# Editing a minibinder against the decarboxylase SgbH

Target, 3-keto-L-gulonate-6-phosphate decarboxylase SgbH from Enterobacterales: MPRYKRCNTATFRRLYDHQTAPAIGARSHPLDAALQTVDRLHPYVDIIEAGTILCISAGIQAVGALRERCPQHTLVADLKVADAGATLAEQAFSQGANWMTVICAAPLATMASALEVAERYRGEIQIELFGRWTLEDAKAWRDLGIKQAIYHRAAMHRPAGKPGANRIWTP

Starting minibinder, 68 residues: MSKILLILDGSGPRVRFPLDDILDDDDDDDVYEKTSTVVDEDGDIHTYTAKLYTDEDGNVTVEEEEKN

The two are predicted to dock like this:
């Protein structure tokens, strides 16, 4: 029993809080980096999408921060919803999203539940087109009241950031 | 003028289109085309075109290409 050594709390927390800085100043919090990008680019764009990676890494409040910075832009929460449509839609639209993505493979019931919430906030559902779908599927989406879809090429493996972009510290 | 999209920490470029444009095409042409303009996080402008091909069973195949 007494041979138990105390775990180094700083090392242990570093394992759980790897976002706080394995390196000096080399990394902004994901939300801070996104806001810096938005501060530079918002005058040139009409639609700003909080990508899936941002929504996971920073939480849905990233959308709220974007809305605060960009009160007039169209904001998209790219949650790629497959299930829990009403619950996820409530989180996205209450933060100020105009549009939320739902994957085309999701059940129509998920789409309908998400859309019902979106309409309370005067927002929309975007059907994100992956894999196989048909005009009959699209007709069913339109019959629900969905107005738009979005196609994207599947993300290529990015070189794990450019080698210089992954520098963890500078001497 | 088309709407310009910025994607923050997301997968690849997007082509957005109204469902009515796909479903209400009265032409006998089985191809529909849409273009979108995306600004990447470095501020570079990219233009993407998606062409939608529908087969006899209603399956849709999409081809996407960049024009920059």
């Amino acid at each position: 029993m007494p041979r138990y050594k105390r775990c180094n709390t700083a090392t242990f927390r570093r394992l759980y809080d790897h976002q706080t800085a394995p390196a000096i100043g080399a990394r902004s919090h994901p939300l801070d980096a996104a806001l810096q990008t938005v501060d530079r680019l918002h005058p040139y764009v009409d639609i700003i999408e909080a990508g899936t990676i941002l929504c996971i890494s920073a939480g849905i409040q990233a959308v709220g921060a974007l809305r605060e910075r960009c009160p007039q832009h169209t904001l998209v929460a790219d949650l790629k919803v497959a299930d829990a449509g009403a619950t996820l839609a409530e989180q996205a639209f209450s933060q100020g999203a105009n549009w939320m993505t739902v994957i085309c493979a999701a059940p129509l019931a998920t789409m309908a539940s998400a859309l019902e919430v979106a309409e309370r906030y005067r927002g929309e559902i975007q059907i994100e087109l992956f894999g196989r779908w048909t005009l009959e599927d699209a007709k069913a989406w339109r019959d629900l009241g969905i107005k738009q879809a979005i196609y994207h090429r599947a993300a290529m493996h990015r070189p794990a950031g450019k080698p210089g972009a992954n520098r963890i510290w500078t001497p | 003028m088309s709407k310009i999209l910025l994607i923050l920490d997301g997968s690849g470029p997007r082509v957005r289109f109204p469902l009515d444009d796909i479903l209400d095409d009265d032409d006998d042409d089985d191809v529909y085309e849409k273009t979108s303009t995306v600004v990447d996080e470095d501020g570079d402008i990219h233009t993407y075109t998606a062409k939608l091909y529908t087969d006899e069973d209603g399956n849709v195949t999409v081809e996407e290409e960049e024009k920059n």

The binder's first strand pairs with the target backbone from Asp46 to Gly51, setting binder Leu6 and Leu8 against a largely nonpolar helical surface. Its second strand pairs with target Ala149 and Tyr151, while its helix and last two strands cover target Trp133 to Arg142. All structures here are predicted by computation, and all outcomes are calculated from their interfaces rather than measured.

## V60T

The starting sequence is the initial working design. Its Val60, in the fifth strand, contacts target Trp133, Thr134 and Leu135. With threonine, predicted binding is essentially unchanged. The similarly shaped side chain keeps the same neighbors, which probably explains the tolerance.

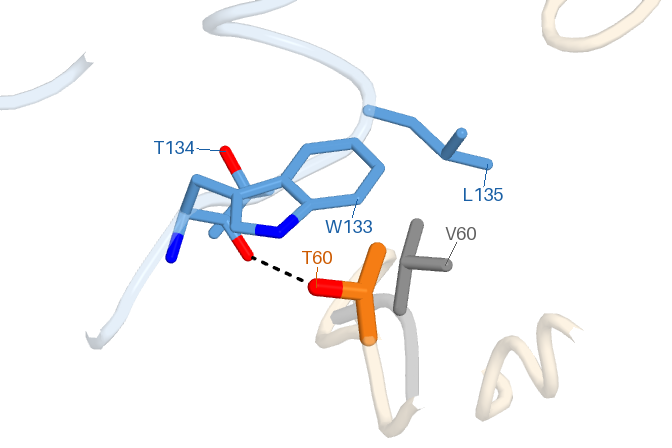
V60T beside target Trp133, Thr134 and Leu135, with the old side chain gray, the new one orange and target residues blue. Here and below, any dashes link polar atoms that lie close in one sampled model; a bond that most other predictions lack is treated as absent in the text.

## L6E, V15P and L23I

Binder Leu6 touches target Leu41 and Val45, second-strand Val15 pairs with target Tyr151, and the binder's helical Leu23 meets target Leu135, Ala138, Lys139 and Arg142. The modelled interface deteriorates sharply. The pose shifts, and Glu6 loses its strand pairing and lies near target Glu49. Charge repulsion plausibly contributes, though Pro15 may also strain its strand.

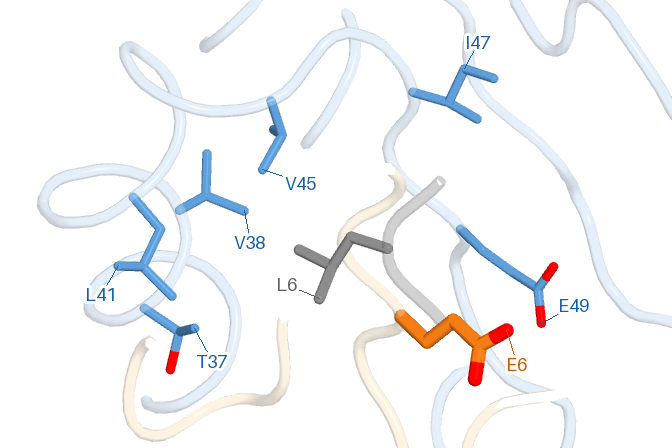
L6E with target Leu41, Val45, Ile47 and Glu49.

## F17M, L19F and L52Y

In the binder, second-strand Phe17 touches target Leu129, helical Leu19 nestles among target Trp141, Arg142 and Ile146 to Gln148, and fourth-strand Leu52 meets target Trp133. This mutant is expected to be a much weaker binder. Met17 trades target Leu129 for Tyr151, Phe19 additionally reaches target Ile127 and Ala149, and Tyr52 keeps its partner. A poorer nonpolar fit may be responsible, but the edits are not separated here.

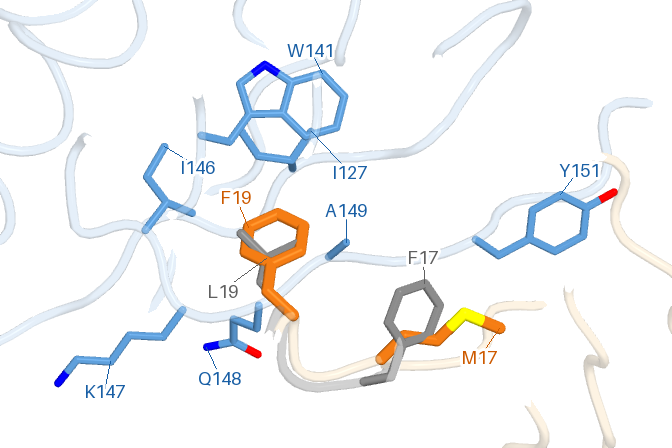
L19F and F17M with target Ile127, Trp141, Ala149 and Tyr151.

## R14L

Arg14, in a binder loop, forms salt bridges with target Glu49, Asp78 and Glu128 and a hydrogen bond with target His152. Predicted binding holds steady with leucine, although only contact with His152 survives. Relief of repulsion from nearby target Lys80 may partly offset the losses.

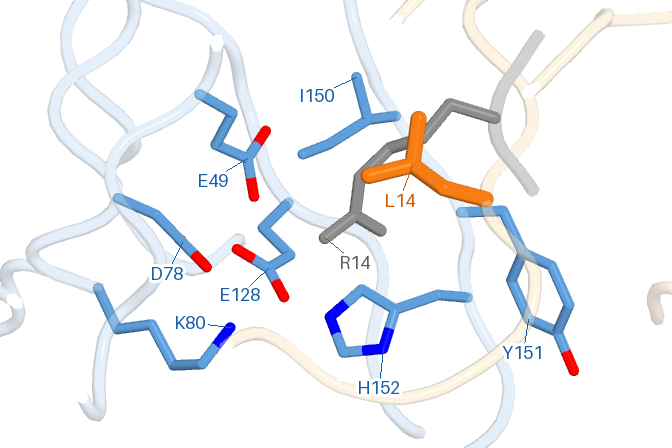
R14L among target Glu49, Asp78, Lys80, Glu128 and His152.

## D9H

Binder Asp9, just past the first strand, rests against target Ile53 and Leu54. Histidine is computed to be neutral. In a shifted pose it adds contact with target Pro30 and Ala34 and a backbone bond to target Leu54, so a broader footprint need not bring a gain.

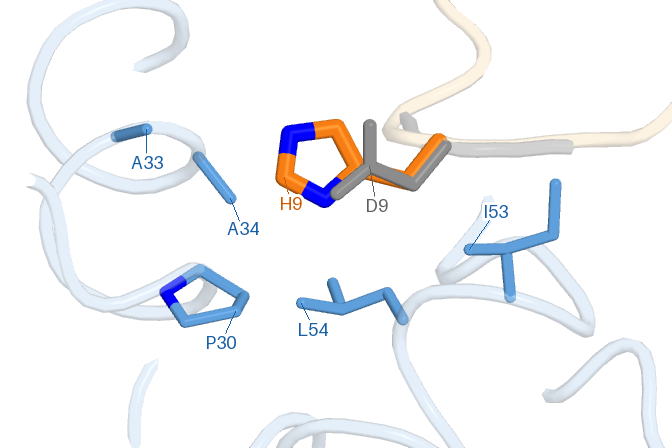
D9H near target Pro30, Ala34, Ile53 and Leu54.

## L6Y

Besides its nonpolar contacts, binder Leu6 makes backbone bonds to target Ile47 and Glu49. Tyrosine leaves predicted binding about the same. The binder moves, and Tyr6 merely grazes target Glu49; the contacts do not explain why this costs so little.

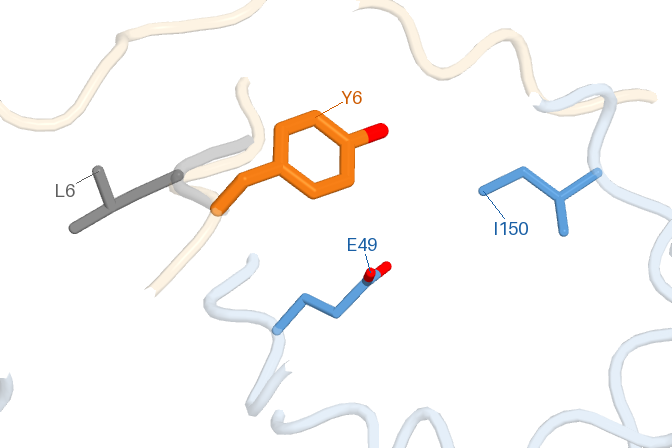
L6Y near target Glu49 and Ile150, with the old binder overlaid on the new pose.

## L19F, D20S and D24S

Binder Leu19 sits beside target Trp141, while binder Asp20 and Asp24, in and just after the helix, form salt bridges with target Arg142. Predicted binding is reduced. Neither serine holds a lasting contact, and Phe19 gains target Ile127 and Ala149 but leaves Arg142. Either the bulkier ring or the lost bridges could contribute.

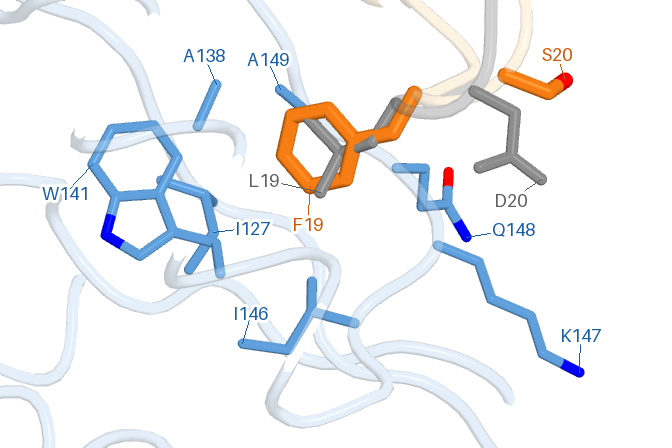
L19F and D20S with target Ile127, Trp141, Ile146 and Ala149.

## E41W

Glu41, in a binder loop, touches target Thr37 and hydrogen-bonds through its backbone to target Arg40. The modelled interface neither improves nor deteriorates. Tryptophan lies against target Ala33 and Ala34 instead, apparently an even exchange.

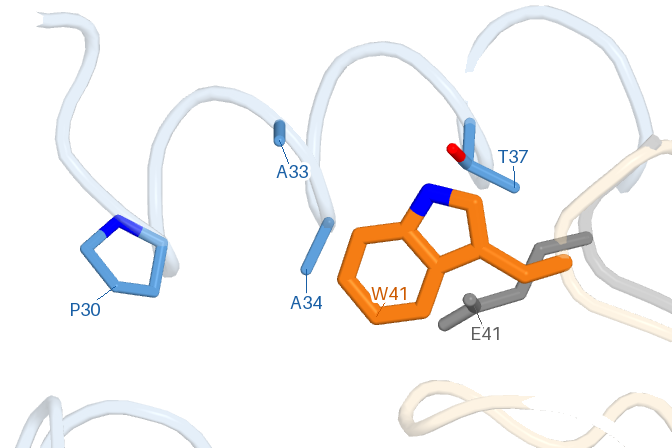
E41W near target Ala33, Ala34 and Thr37, with the old binder overlaid on the new pose.

## L23I

Binder Leu23 lies along the target helix from Leu135 to Arg142. On its own, isoleucine leaves predicted binding unchanged. It loses target Leu135 but retains Ala138, Lys139 and Arg142, which seems sufficient and points to L6E or V15P in the earlier combination.

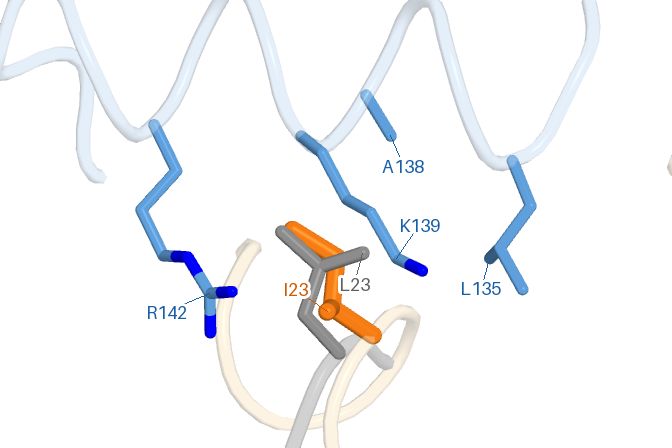
L23I against target Leu135, Ala138, Lys139 and Arg142.

## P13E

Pro13, in the loop before the binder's second strand, only brushes target Tyr151 to Arg153. The edit is computed to make little difference. Glutamate contacts target Arg153 without forming a salt bridge, perhaps the reason its charge adds nothing.

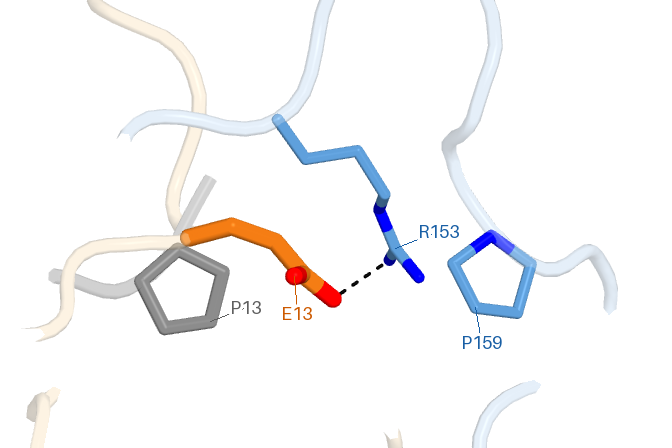
P13E beside target Arg153 and Pro159.

## V39A

Val39, in the binder's third strand, touches target Val45. The alanine mutant is expected to bind about equally well. Its methyl group scarcely reaches that valine, suggesting that the contact is peripheral.

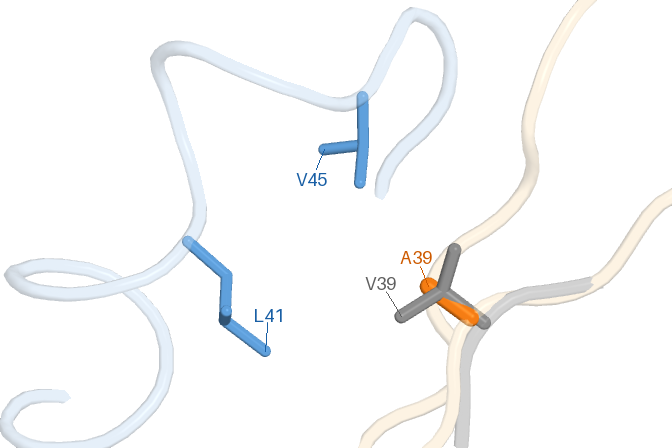
V39A near target Leu41 and Val45.

## L8W, D9M and D20A

Binder Leu8 fits among target Ala34, Thr37, Val38, Ile48 and Leu66; binder Asp9 meets target Ile53 and Leu54, and binder Asp20 pairs with target Arg142. The combination is computed to be unfavorable. Trp8 loses the pocket and the backbone bonds to target Glu49 and Gly51, Met9 adds target Pro30, and Ala20 has no stable partner. Tryptophan is probably too large, though its effect is not isolated.

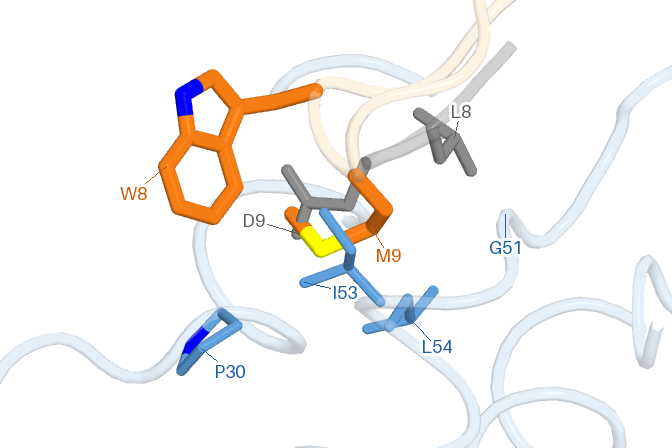
L8W and D9M near target Pro30, Gly51, Ile53 and Leu54, with the old binder overlaid on the new pose.

## D20N

Asp20 of the binder helix, the salt-bridge partner of target Arg142, becomes its neutral amide. The modelled interface improves, and this mutant becomes the working design. Asn20 makes only glancing contact with the arginine, so direct contacts do not explain the gain. Removing a charge from a very acidic stretch of the binder may ease internal repulsion.

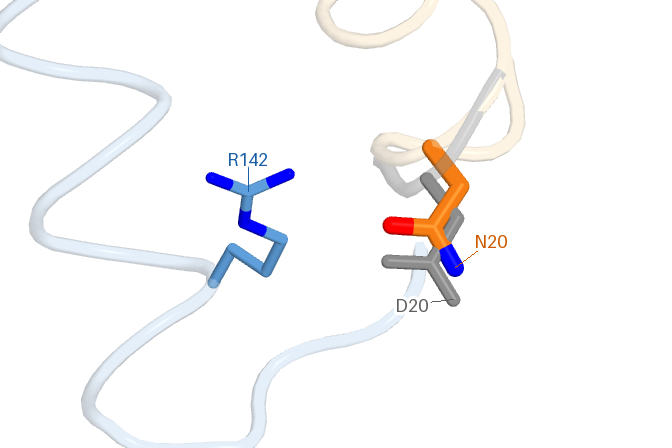
D20N beside target Arg142.

## D9G, T54S and V62T

In the working design, Asp9 touches target Ile53 and Leu54 but now lacks a backbone bond there. Binder Thr54 and Val62, in the last two strands, meet target Leu135 and Tyr151 respectively. Predicted binding is improved, and all three edits are carried forward. Gly9 makes a backbone bond to target Ile53, while Ser54 and Thr62 keep their partners. Glycine's flexibility may help the loop settle, but no single edit can be credited.

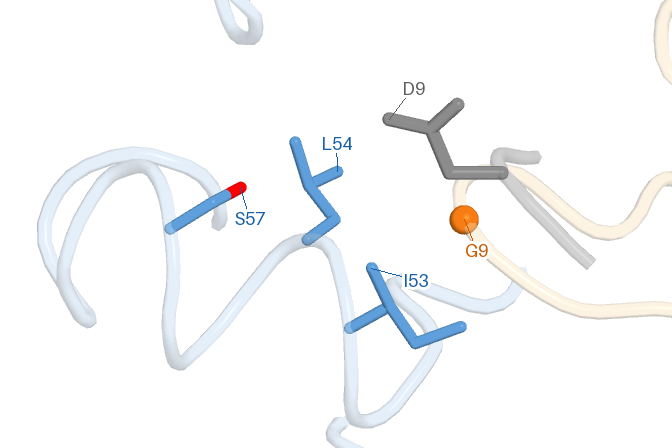
D9G with target Ile53, Leu54 and Ser57.

## L6Q, L8A and V15Y

Binder Leu6 and Leu8 hold the first strand against target Ile48 and the neighboring helices, and binder Val15 pairs with target Tyr151. Predicted binding is greatly reduced. The pose shifts: Gln6 loses its strand pairing, Ala8 moves to target Ile53 and Leu54, and Tyr15 keeps its backbone bond. Losing both leucines probably lets the strand slip out of register.

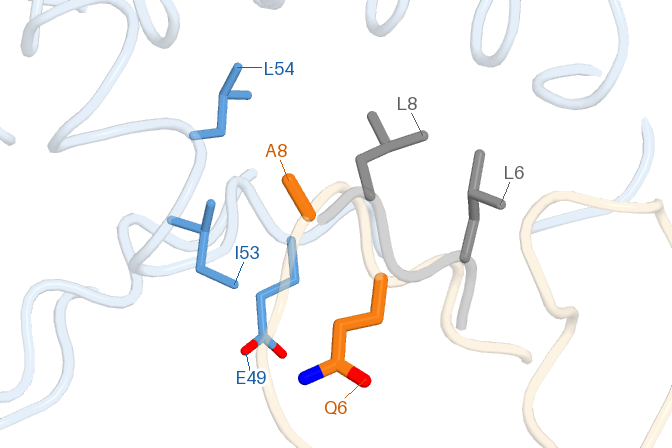
L8A and L6Q near target Glu49, Ile53 and Leu54, with the old binder overlaid on the new pose.

## L19F

Binder Leu19, enclosed by target Trp141, Arg142 and Ile146 to Gln148, is now edited alone. The modelled interface deteriorates. Phenylalanine keeps these neighbors and adds target Ala149, so the likely problem is crowding, consistent with both earlier mutants containing it.

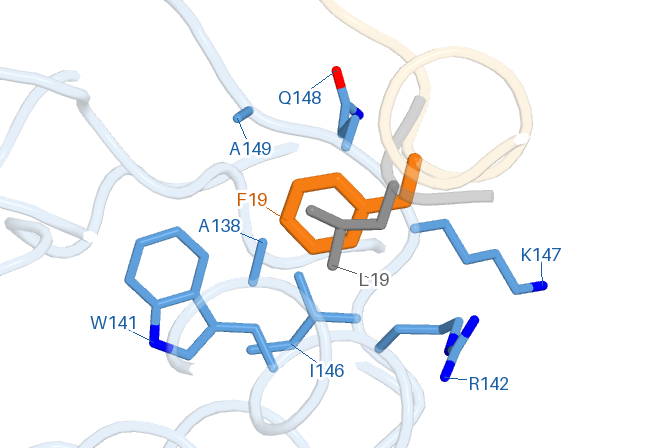
L19F among target Trp141, Arg142, Ile146 and Ala149.

## M1R, P18L and D44N

Binder Met1, at the terminus, and Asp44, in the fourth strand, have no persistent partners, while second-strand Pro18 skims target Lys147 and Gln148. Predicted binding is about unchanged, and the edits are not kept. Arg1 forms a salt bridge with target Asp46, perhaps too exposed to matter; Leu18 remains marginal and Asn44 unengaged.

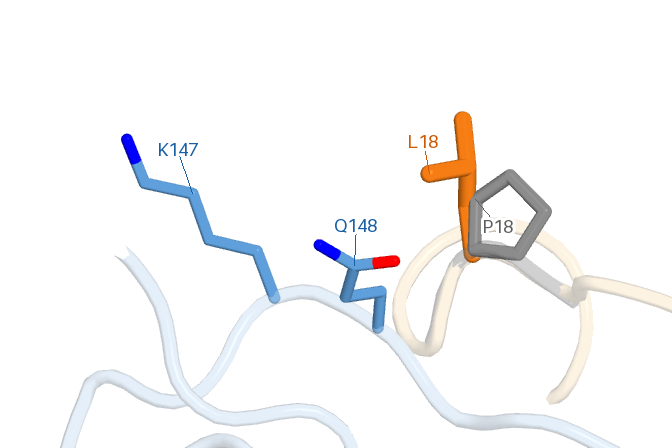
P18L beside target Lys147 and Gln148.

## The final design: D9G, D20N, T54S and V62T

The best design overall is expected to be a much stronger binder than the start, and its interface is predicted with confidence.

Final sequence: MSKILLILGGSGPRVRFPLNDILDDDDDDDVYEKTSTVVDEDGDIHTYTAKLYSDEDGNVTTEEEEKN

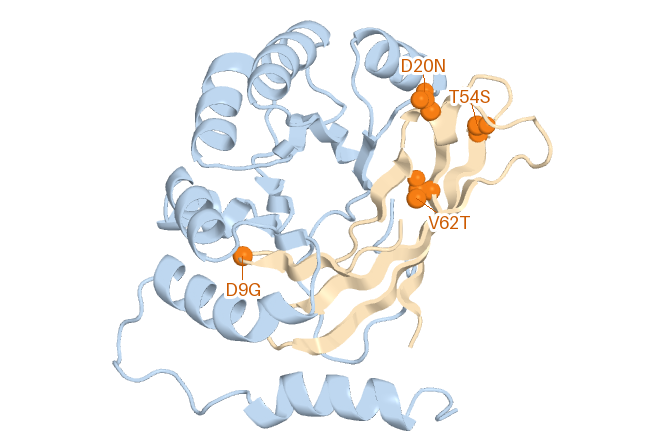
The final complex, with the target pale blue, the binder pale orange and side chains that differ from the start as orange spheres.

The predictions favor a binder that pairs backbones with both target strands, through binder positions 4, 6 and 8 and positions 15 and 17. They favor leucine at 8 and 19, where the target offers largely nonpolar pockets, and a large hydrophobic residue at 6, where tyrosine is tolerated in a shifted pose. Leucine or isoleucine suits position 23, and valine or threonine suits 60. Asparagine is preferred to aspartate at 20, and binder Gly9, Ser54 and Thr62 are favored as a set.

The clearest thing to avoid is phenylalanine at 19. Glutamate or glutamine at 6 and tryptophan or alanine at 8 also look unfavorable, although they occur only alongside other edits. Salt bridges and extra contacts at the rim add little to predicted binding, which appears to rest mainly on strand pairing and well-fitted nonpolar side chains.